# Side-chain choices for a minibinder against a universal stress protein

A phenylalanine on a loop is the landmark of this site on a universal stress protein from Cyanophyceae. The site also includes a patch of tryptophans and tyrosines and an arginine on a helix. The binder is a helical protein of 90 residues. All structures and binding effects here are computed, not measured.

Target sequence: MYQKILVAIDTSERGKNVFEKALSLAKTNNANLMLLHVLSPEEDNSPLAIPTDFSAPYCDISEVAYKTWQEQWQTFENIGLEVLHSFEKKAKQAEVNVELKQFYGSASRVICKEAKDWQADLIVVGRRGRSGLSEMILGSVSNYVLHHAHCSVLIVQ

Starting binder: GLNPRQRRVLERLAREVAERAGGSEEEYRDLFRDFIEEQEEEVVEFLSRPAVADAFVQEYKRWIRSGRPSPEQIADFLFAYFKKLAREEQ

Backbone model:
């Protein structure tokens, strides 16, 4: 049924469940699996904003503050790679062909673009929610993917 | 098409990135056009402020010099980041 499955992975606990569902589908369908992590400001665990006050006419941010912010993103990148490599190992143990990609960017756009470029026939994404009733609402990333994807989309709850 | 404010922001960011980070102003203008065209008016207004534009250009310079993300990836990331900052200011 499916031959090329792209799964969007984040560093949250929900990311493991999304991966496991995608892996199960890839195994059942004998499909190739792409693990995609987007280093995006949209991700809940991503580093926060540069500590700056943009209300002033001239921004007075030290080079130390900028360097610290970039180092936080580098740390986040490394955490994401560790998650990707862990999932890659599980996919290989299940005898599923797997590829990894990690990109900086907007999660919404990168997911749709990479799925199109790789010619995915299924995109697997999680539902981004918070505690309580907000967990019943689609996140902005999954909503965008549903409306812009070139192929089928599976939202894992 | 771009409205006048969008054009002014596009031209400023492309020029200043080219001047401070190197590369072609025309190539940066082509690269940034779609990102700016897609932004809501309040995001474009935010990016039109000198301090915000300067911060954007400085971060673009720092990221491009790291050599890891491509120019397009940096643009996509930074426009998403500054969009988030614009919304948090409101």
């Amino acid at each position: 049924m499916y031959q090329k499955i792209l799964v969007a992975i984040d560093t949250s606990e929900r990311g493991k469940n999304v991966f496991e569902k995608a892996l199960s589908l890839a195994k059942t369908n004998n499909a190739n699996l792409m693990l995609l992590h987007v280093l995006s400001p949209e991700e809940d665990n991503s580093p926060l904003a540069i500590p700056t006050d943009f209300s002033a006419p001239y921004c007075d941010i030290s080079e130390v503050a900028y360097k610290t912010w970039q180092e936080q993103w580098q740390t986040f990148e490394n955490i994401g790679l560790e998650v990707l490599h862990s999932f890659e190992k599980k996919a290989k143990q299940a005898e599923v062909n797997v590829e990894l990609k990690q990109f900086y960017g907007s999660a919404s756009r990168v997911i749709c673009k990479e799925a199109k470029d790789w010619q995915a026939d299924l995109i697997v994404v999680g539902r981004r929610g918070r505690s309580g009733l907000s967990e019943m609402i689609l996140g902005s990333v999954s909503n965008y993917v549903l409306h812009h994807a070139h192929c089928s989309v599976l939202i894992v709850q | 098409g771009l409205n006048p404010r969008q054009r002014r922001v596009l031209e400023r960011l492309a020029r200043e990135v080219a001047e401070r980070a190197g590369g072609s102003e025309e190539e940066y203008r082509d690269l940034f056009r779609d990102f700016i065209e897609e932004q809501e008016e309040e995001v474009v207004e935010f990016l039109s402020r000198p301090a915000v534009a300067d911060a954007f250009v400085q971060e673009y310079k720092r990221w491009i010099r790291s050599g890891r993300p491509s120019p397009e990836q940096i643009a996509d990331f930074l426009f998403a980041y500054f969009k988030k900052l614009a919304r948090e200011e409101q």

Each step makes substitutions in the working design, the best binder so far.

## Step 1: E38L and R62L

Is the E38L/R62L variant predicted to outperform the starting design?

Result: No, it is predicted to bind far worse. Binder E38, in helix 2, forms a salt bridge with target R109, while R62, in helix 4, lies against target E63 and Y66. Leucines remove both complementary charges, a plausible cost, but the variant has no reliable pose and neither substitution is tested alone.

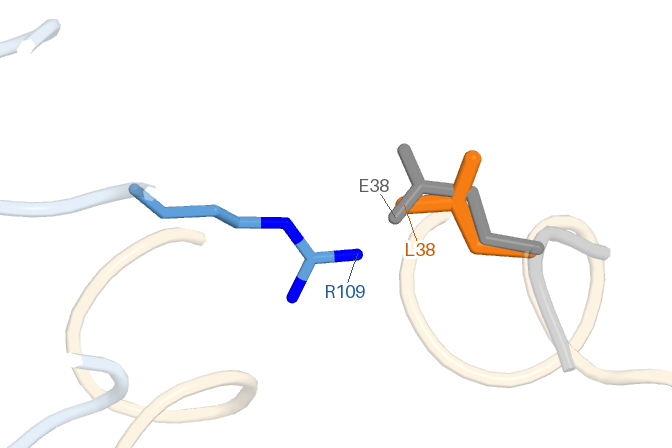
E38L overlaid on the earlier pose near target R109, with the old side chain gray, the new one orange and the target's residues blue. Throughout, dashed lines are the polar contacts of just the one model drawn; the text follows the consensus of the predictions, so the two can differ.

## Step 2: W63F and Q73E

Do W63F and Q73E reduce affinity?

Result: Yes, predicted affinity falls sharply. Binder W63, in helix 4, nestles among target W69, Q70, W73 and Y104, and Q73, in helix 5, touches target F103. No convincing complex emerges. A smaller ring, a new charge beside an aromatic residue, or both could be responsible.

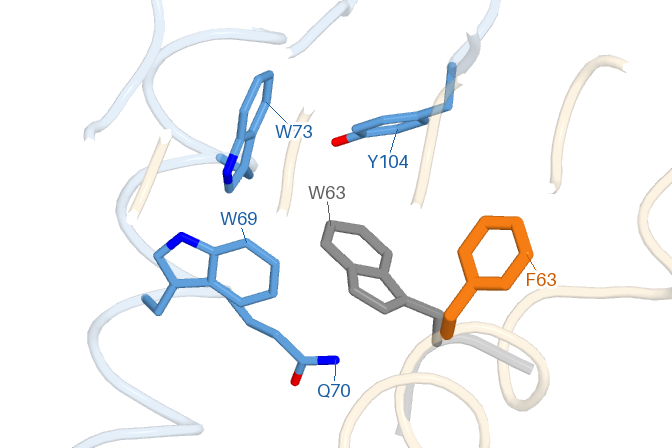
W63F overlaid on the earlier pose among target W69, Q70, W73 and Y104.

## Step 3: E59Q and E88G

Which binds more tightly, the E59Q/E88G variant or the working design?

Result: The working design, by a wide predicted margin. Binder E59, in helix 4, rests against target I50, Y66 and W69, whereas E88 has no lasting contact. The variant's placement is uncertain. Glycine may destabilize helix 5, but its effect cannot be separated from that of E59Q.

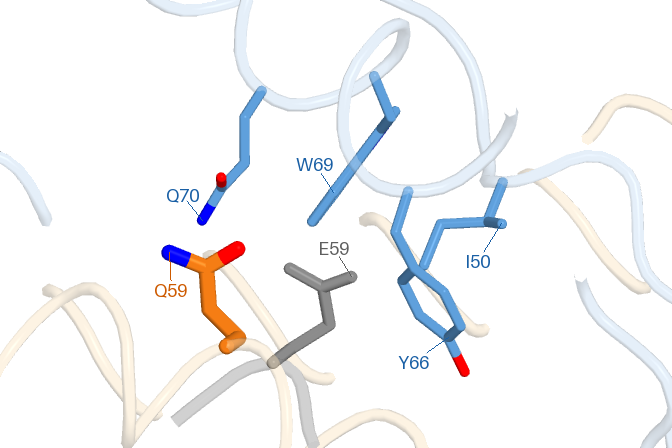
E59Q overlaid on the earlier pose near target I50, Y66 and W69.

## Step 4: D76Y

Is it fair to say that D76Y outperforms the working design?

Result: No, it underperforms in the prediction. Binder D76, in helix 5, hydrogen-bonds to the backbone of target S106 and pairs with R109. Tyrosine reaches target V110 and K113 but gives up both polar interactions, which appear to be worth more than the added packing.

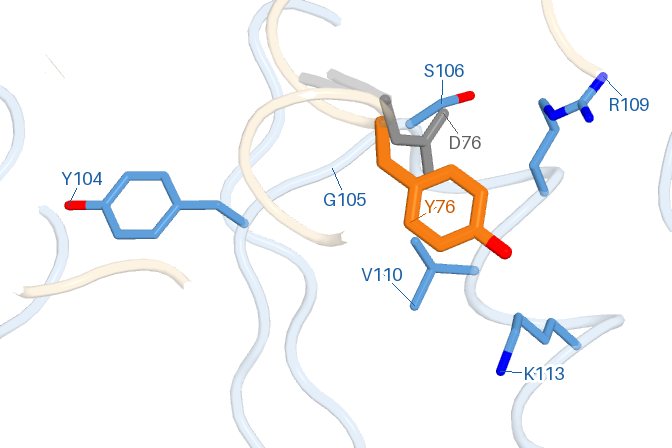
D76Y beside target S106, R109, V110 and K113.

## Step 5: Q73K

Does Q73K weaken binding?

Result: Yes, computed affinity decreases. Lysine keeps glutamine's contact with target F103 and adds Y104 and V110, but binder D76 loses its hydrogen bond to target S106. As in step 4, wider contact does not seem to compensate for that bond.

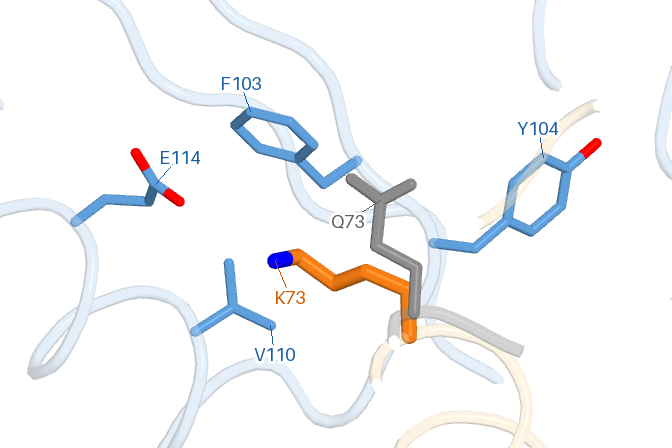
Q73K beside target F103, Y104 and V110.

## Step 6: A80E

Compare A80E with the working design: which binds more tightly?

Result: The working design is predicted to bind far more tightly. Binder A80, in helix 5, sits against target P41 and S106. Glutamate probably brings too much bulk and charge to this spot, although there is no dependable pose to confirm it.

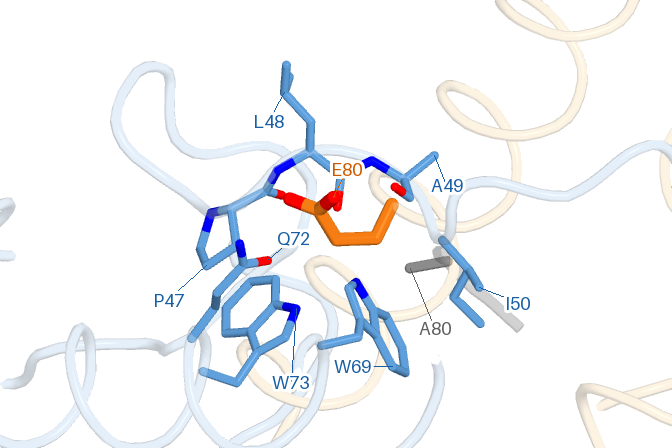
A80E overlaid on the earlier pose, with target P47, I50, W69 and W73 drawn.

## Step 7: A80L

Does A80L outperform the working design?

Result: No, modelled binding is weaker. Leucine retains alanine's contacts with target P41 and S106 and adds E42. Since an uncharged replacement also loses, size itself probably matters here.

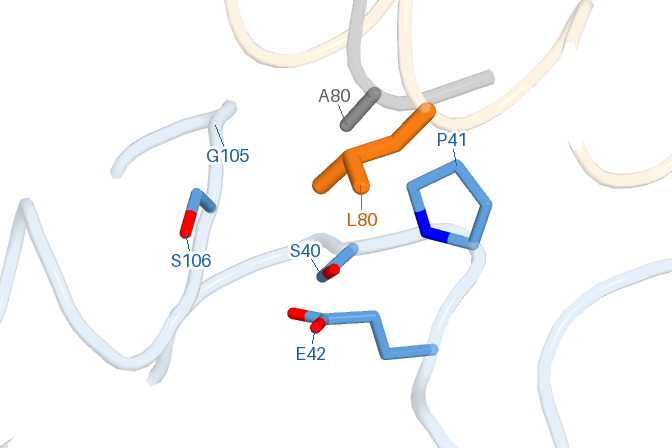
A80L beside target P41, E42 and S106.

## Step 8: A80D and L85M

Do A80D and L85M lower affinity?

Result: Yes, the predicted drop is large. In the working design, A80 meets target P41 and S106, and L85, further along helix 5, touches the target's landmark F54. The variant cannot be placed reliably. A poorly tolerated aspartate would fit the other results at position 80, but methionine may contribute.

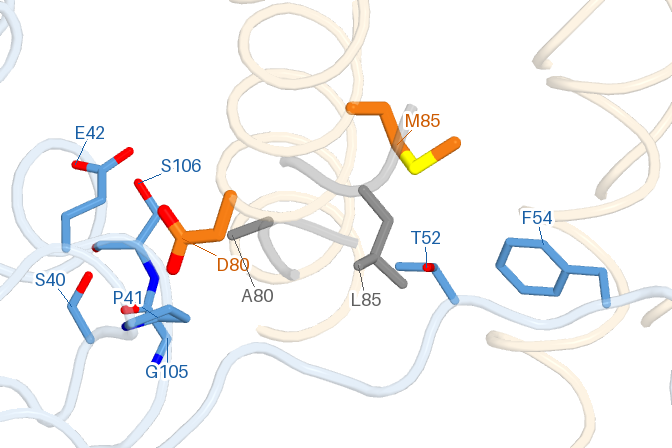
A80D and L85M with target P41, F54 and S106.

## Step 9: R29E and E72S

Which holds the target more tightly, the R29E/E72S variant or the working design?

Result: The variant does in the prediction, and both substitutions carry forward. Binder position 29, in helix 2, has no stable target contact before or after. E72, in helix 5, grazes target K113, while serine makes no lasting contact. Neighbouring binder Q73 gains a hydrogen bond to the backbone of target Y104, so the benefit may be indirect. Neither substitution can be credited alone.

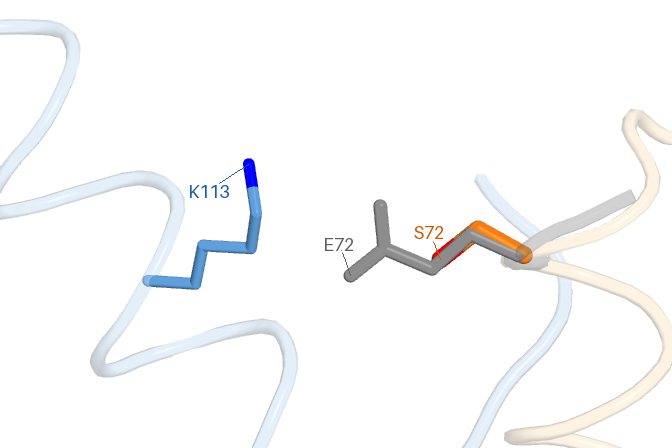
E72S near target K113.

## Step 10: F35L

Is it fair to expect F35L to outperform the working design?

Result: Yes, predicted binding improves, and F35L is kept. Both side chains lie against target R109 from helix 2, but with leucine, binder E38 gains a hydrogen bond to target Y144. The smaller residue may let this helix settle more favorably.

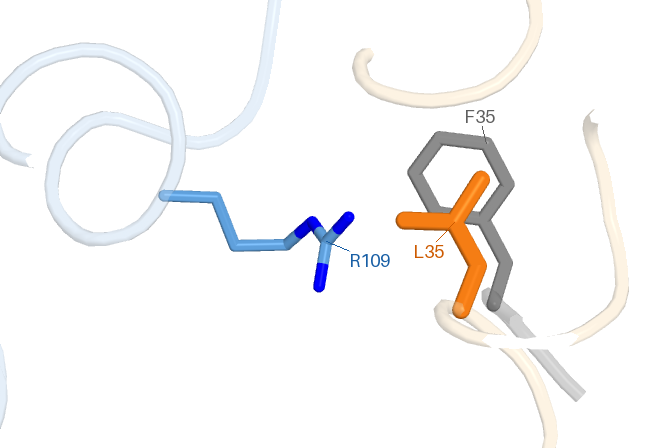
F35L beside target R109.

## Step 11: F82R

Does F82R reduce affinity?

Result: Yes, computed affinity falls steeply. Binder F82, in helix 5, only brushes target F54, and the variant has no trustworthy pose. So light a contact hardly explains the loss. The ring may instead support the binder's own fold.

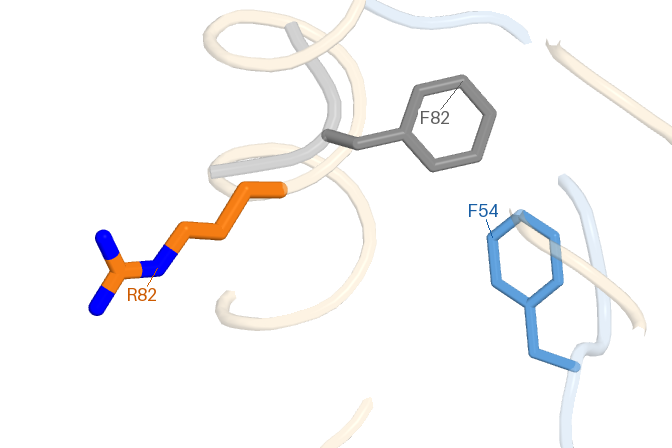
F82R overlaid on the earlier pose near target F54.

## Step 12: E59L

Compare E59L with the working design: which binds more tightly?

Result: E59L, by a large predicted margin, so it joins the working design. At this stage binder E59 touches only target Y66, whereas leucine meets I61, Y66 and W69. A nonpolar side chain likely suits this hydrophobic patch better than a carboxylate that must shed water.

Elsewhere, binder R49 gains a hydrogen bond to the backbone of target F54, and binder A51 and A55 pick up target Y58 and C59, respectively. Binder W63 loses touch with target W73.

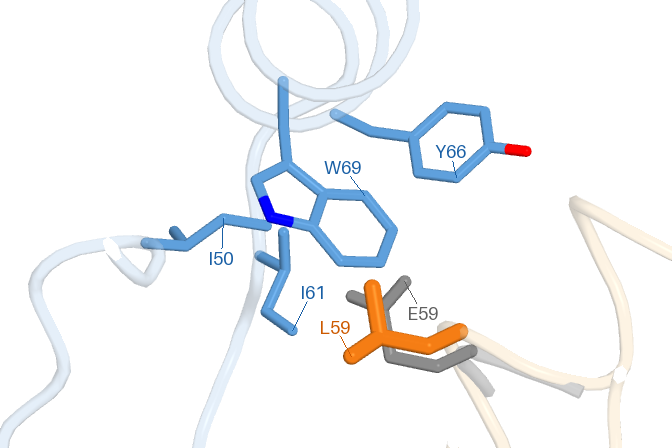
E59L among target I50, I61, Y66 and W69.

## Step 13: Y81F

Would Y81F outperform the working design?

Result: No, it is predicted to bind less well. Binder Y81, in helix 5, lies against target P41, A49 and W69 and hydrogen-bonds to the I50 backbone. Phenylalanine keeps that packing and adds target L48 but loses the bond, suggesting that the hydroxyl matters. The hydrogen bonds from binder E38 and R49 also disappear, although binder R62 gains one to the backbone of target S62.

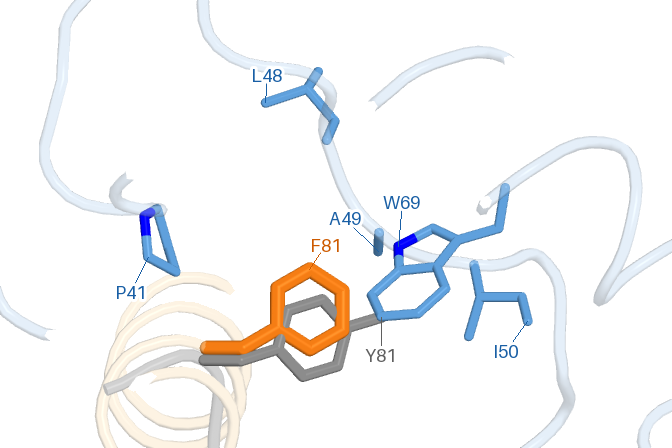
Y81F among target P41, L48, A49, I50 and W69.

## Step 14: D34E

Does D34E cost any affinity?

Result: No, predicted affinity seems steady, and the working design retains D34. In helix 2, the aspartate scarcely reaches target R109, while the longer glutamate forms a salt bridge with it. Binder E38 meanwhile loses its packing against target Y144, which may offset the gain.

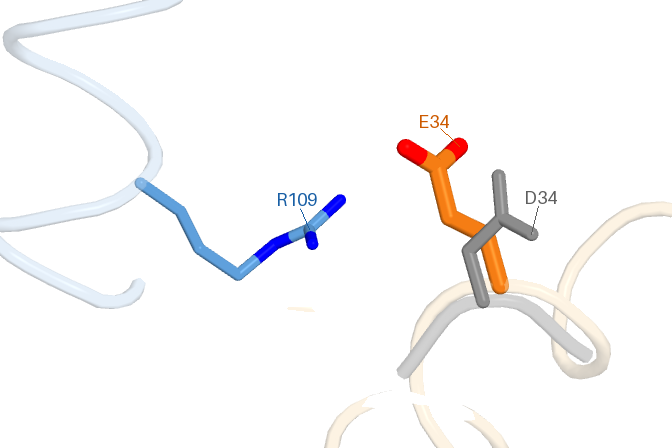
D34E beside target R109.

## Step 15: Q73V and A80T

Which binds more tightly, the Q73V/A80T variant or the working design?

Result: The prediction favors the working design. Valine still touches target Y104 but loses glutamine's hydrogen bond to its backbone, along with the F103 contact. Threonine keeps target P41 and trades S106 for E42. Binder E38 and F77 also part from target Y144 and L39, respectively. Either substitution could account for the decline.

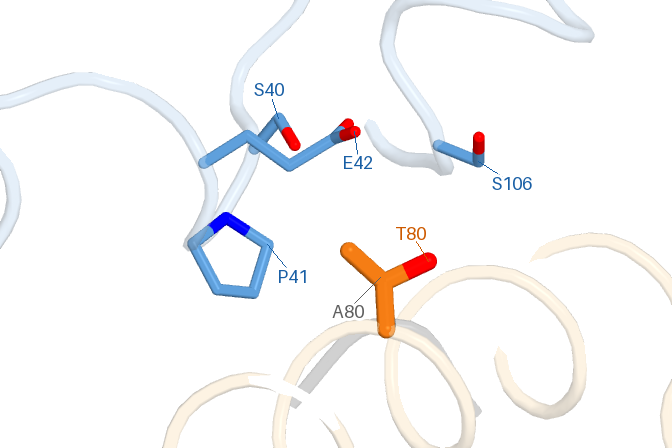
A80T beside target S40, P41, E42 and S106.

## The final design

The best design of the series carries R29E, F35L, E59L and E72S, and is predicted to bind far better than the start.

Final binder: GLNPRQRRVLERLAREVAERAGGSEEEYEDLFRDLIEEQEEEVVEFLSRPAVADAFVQLYKRWIRSGRPSPSQIADFLFAYFKKLAREEQ

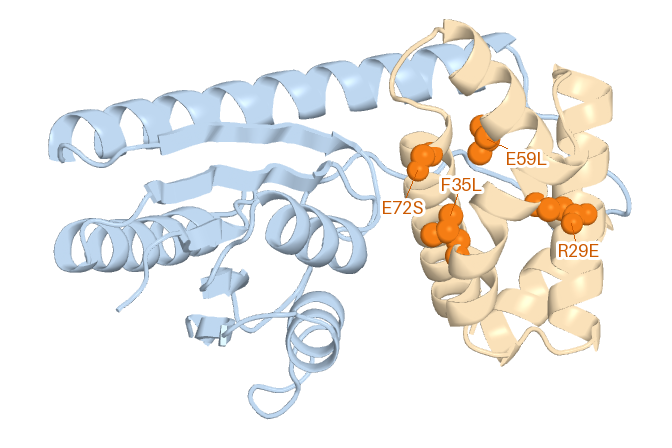
The final complex, with the target pale blue, the binder pale orange and the side chains that differ from the start as orange spheres.

## What this target wants from a binder

The predictions favor a nonpolar centre. Leucine at binder position 59 suits target I61, Y66 and W69, while binder W63 and F77 set large rings against target W69 and Y104. Binder F46, A51, V52, A55 and L85 surround target F54, though none is tested alone.

Around this centre, they favor well-placed polar groups. Binder Q73, D76 and Y81 hydrogen-bond to the target backbone at Y104, S106 and I50, respectively. Target R109 pairs with binder E38 and D76, with leucine preferred to phenylalanine beside it at binder position 35.

On the binder, the predictions argue against enlarging A80, putting lysine at 73 or arginine at 82, removing the Y81 hydroxyl, and trading the polar bonds of D76 for extra packing.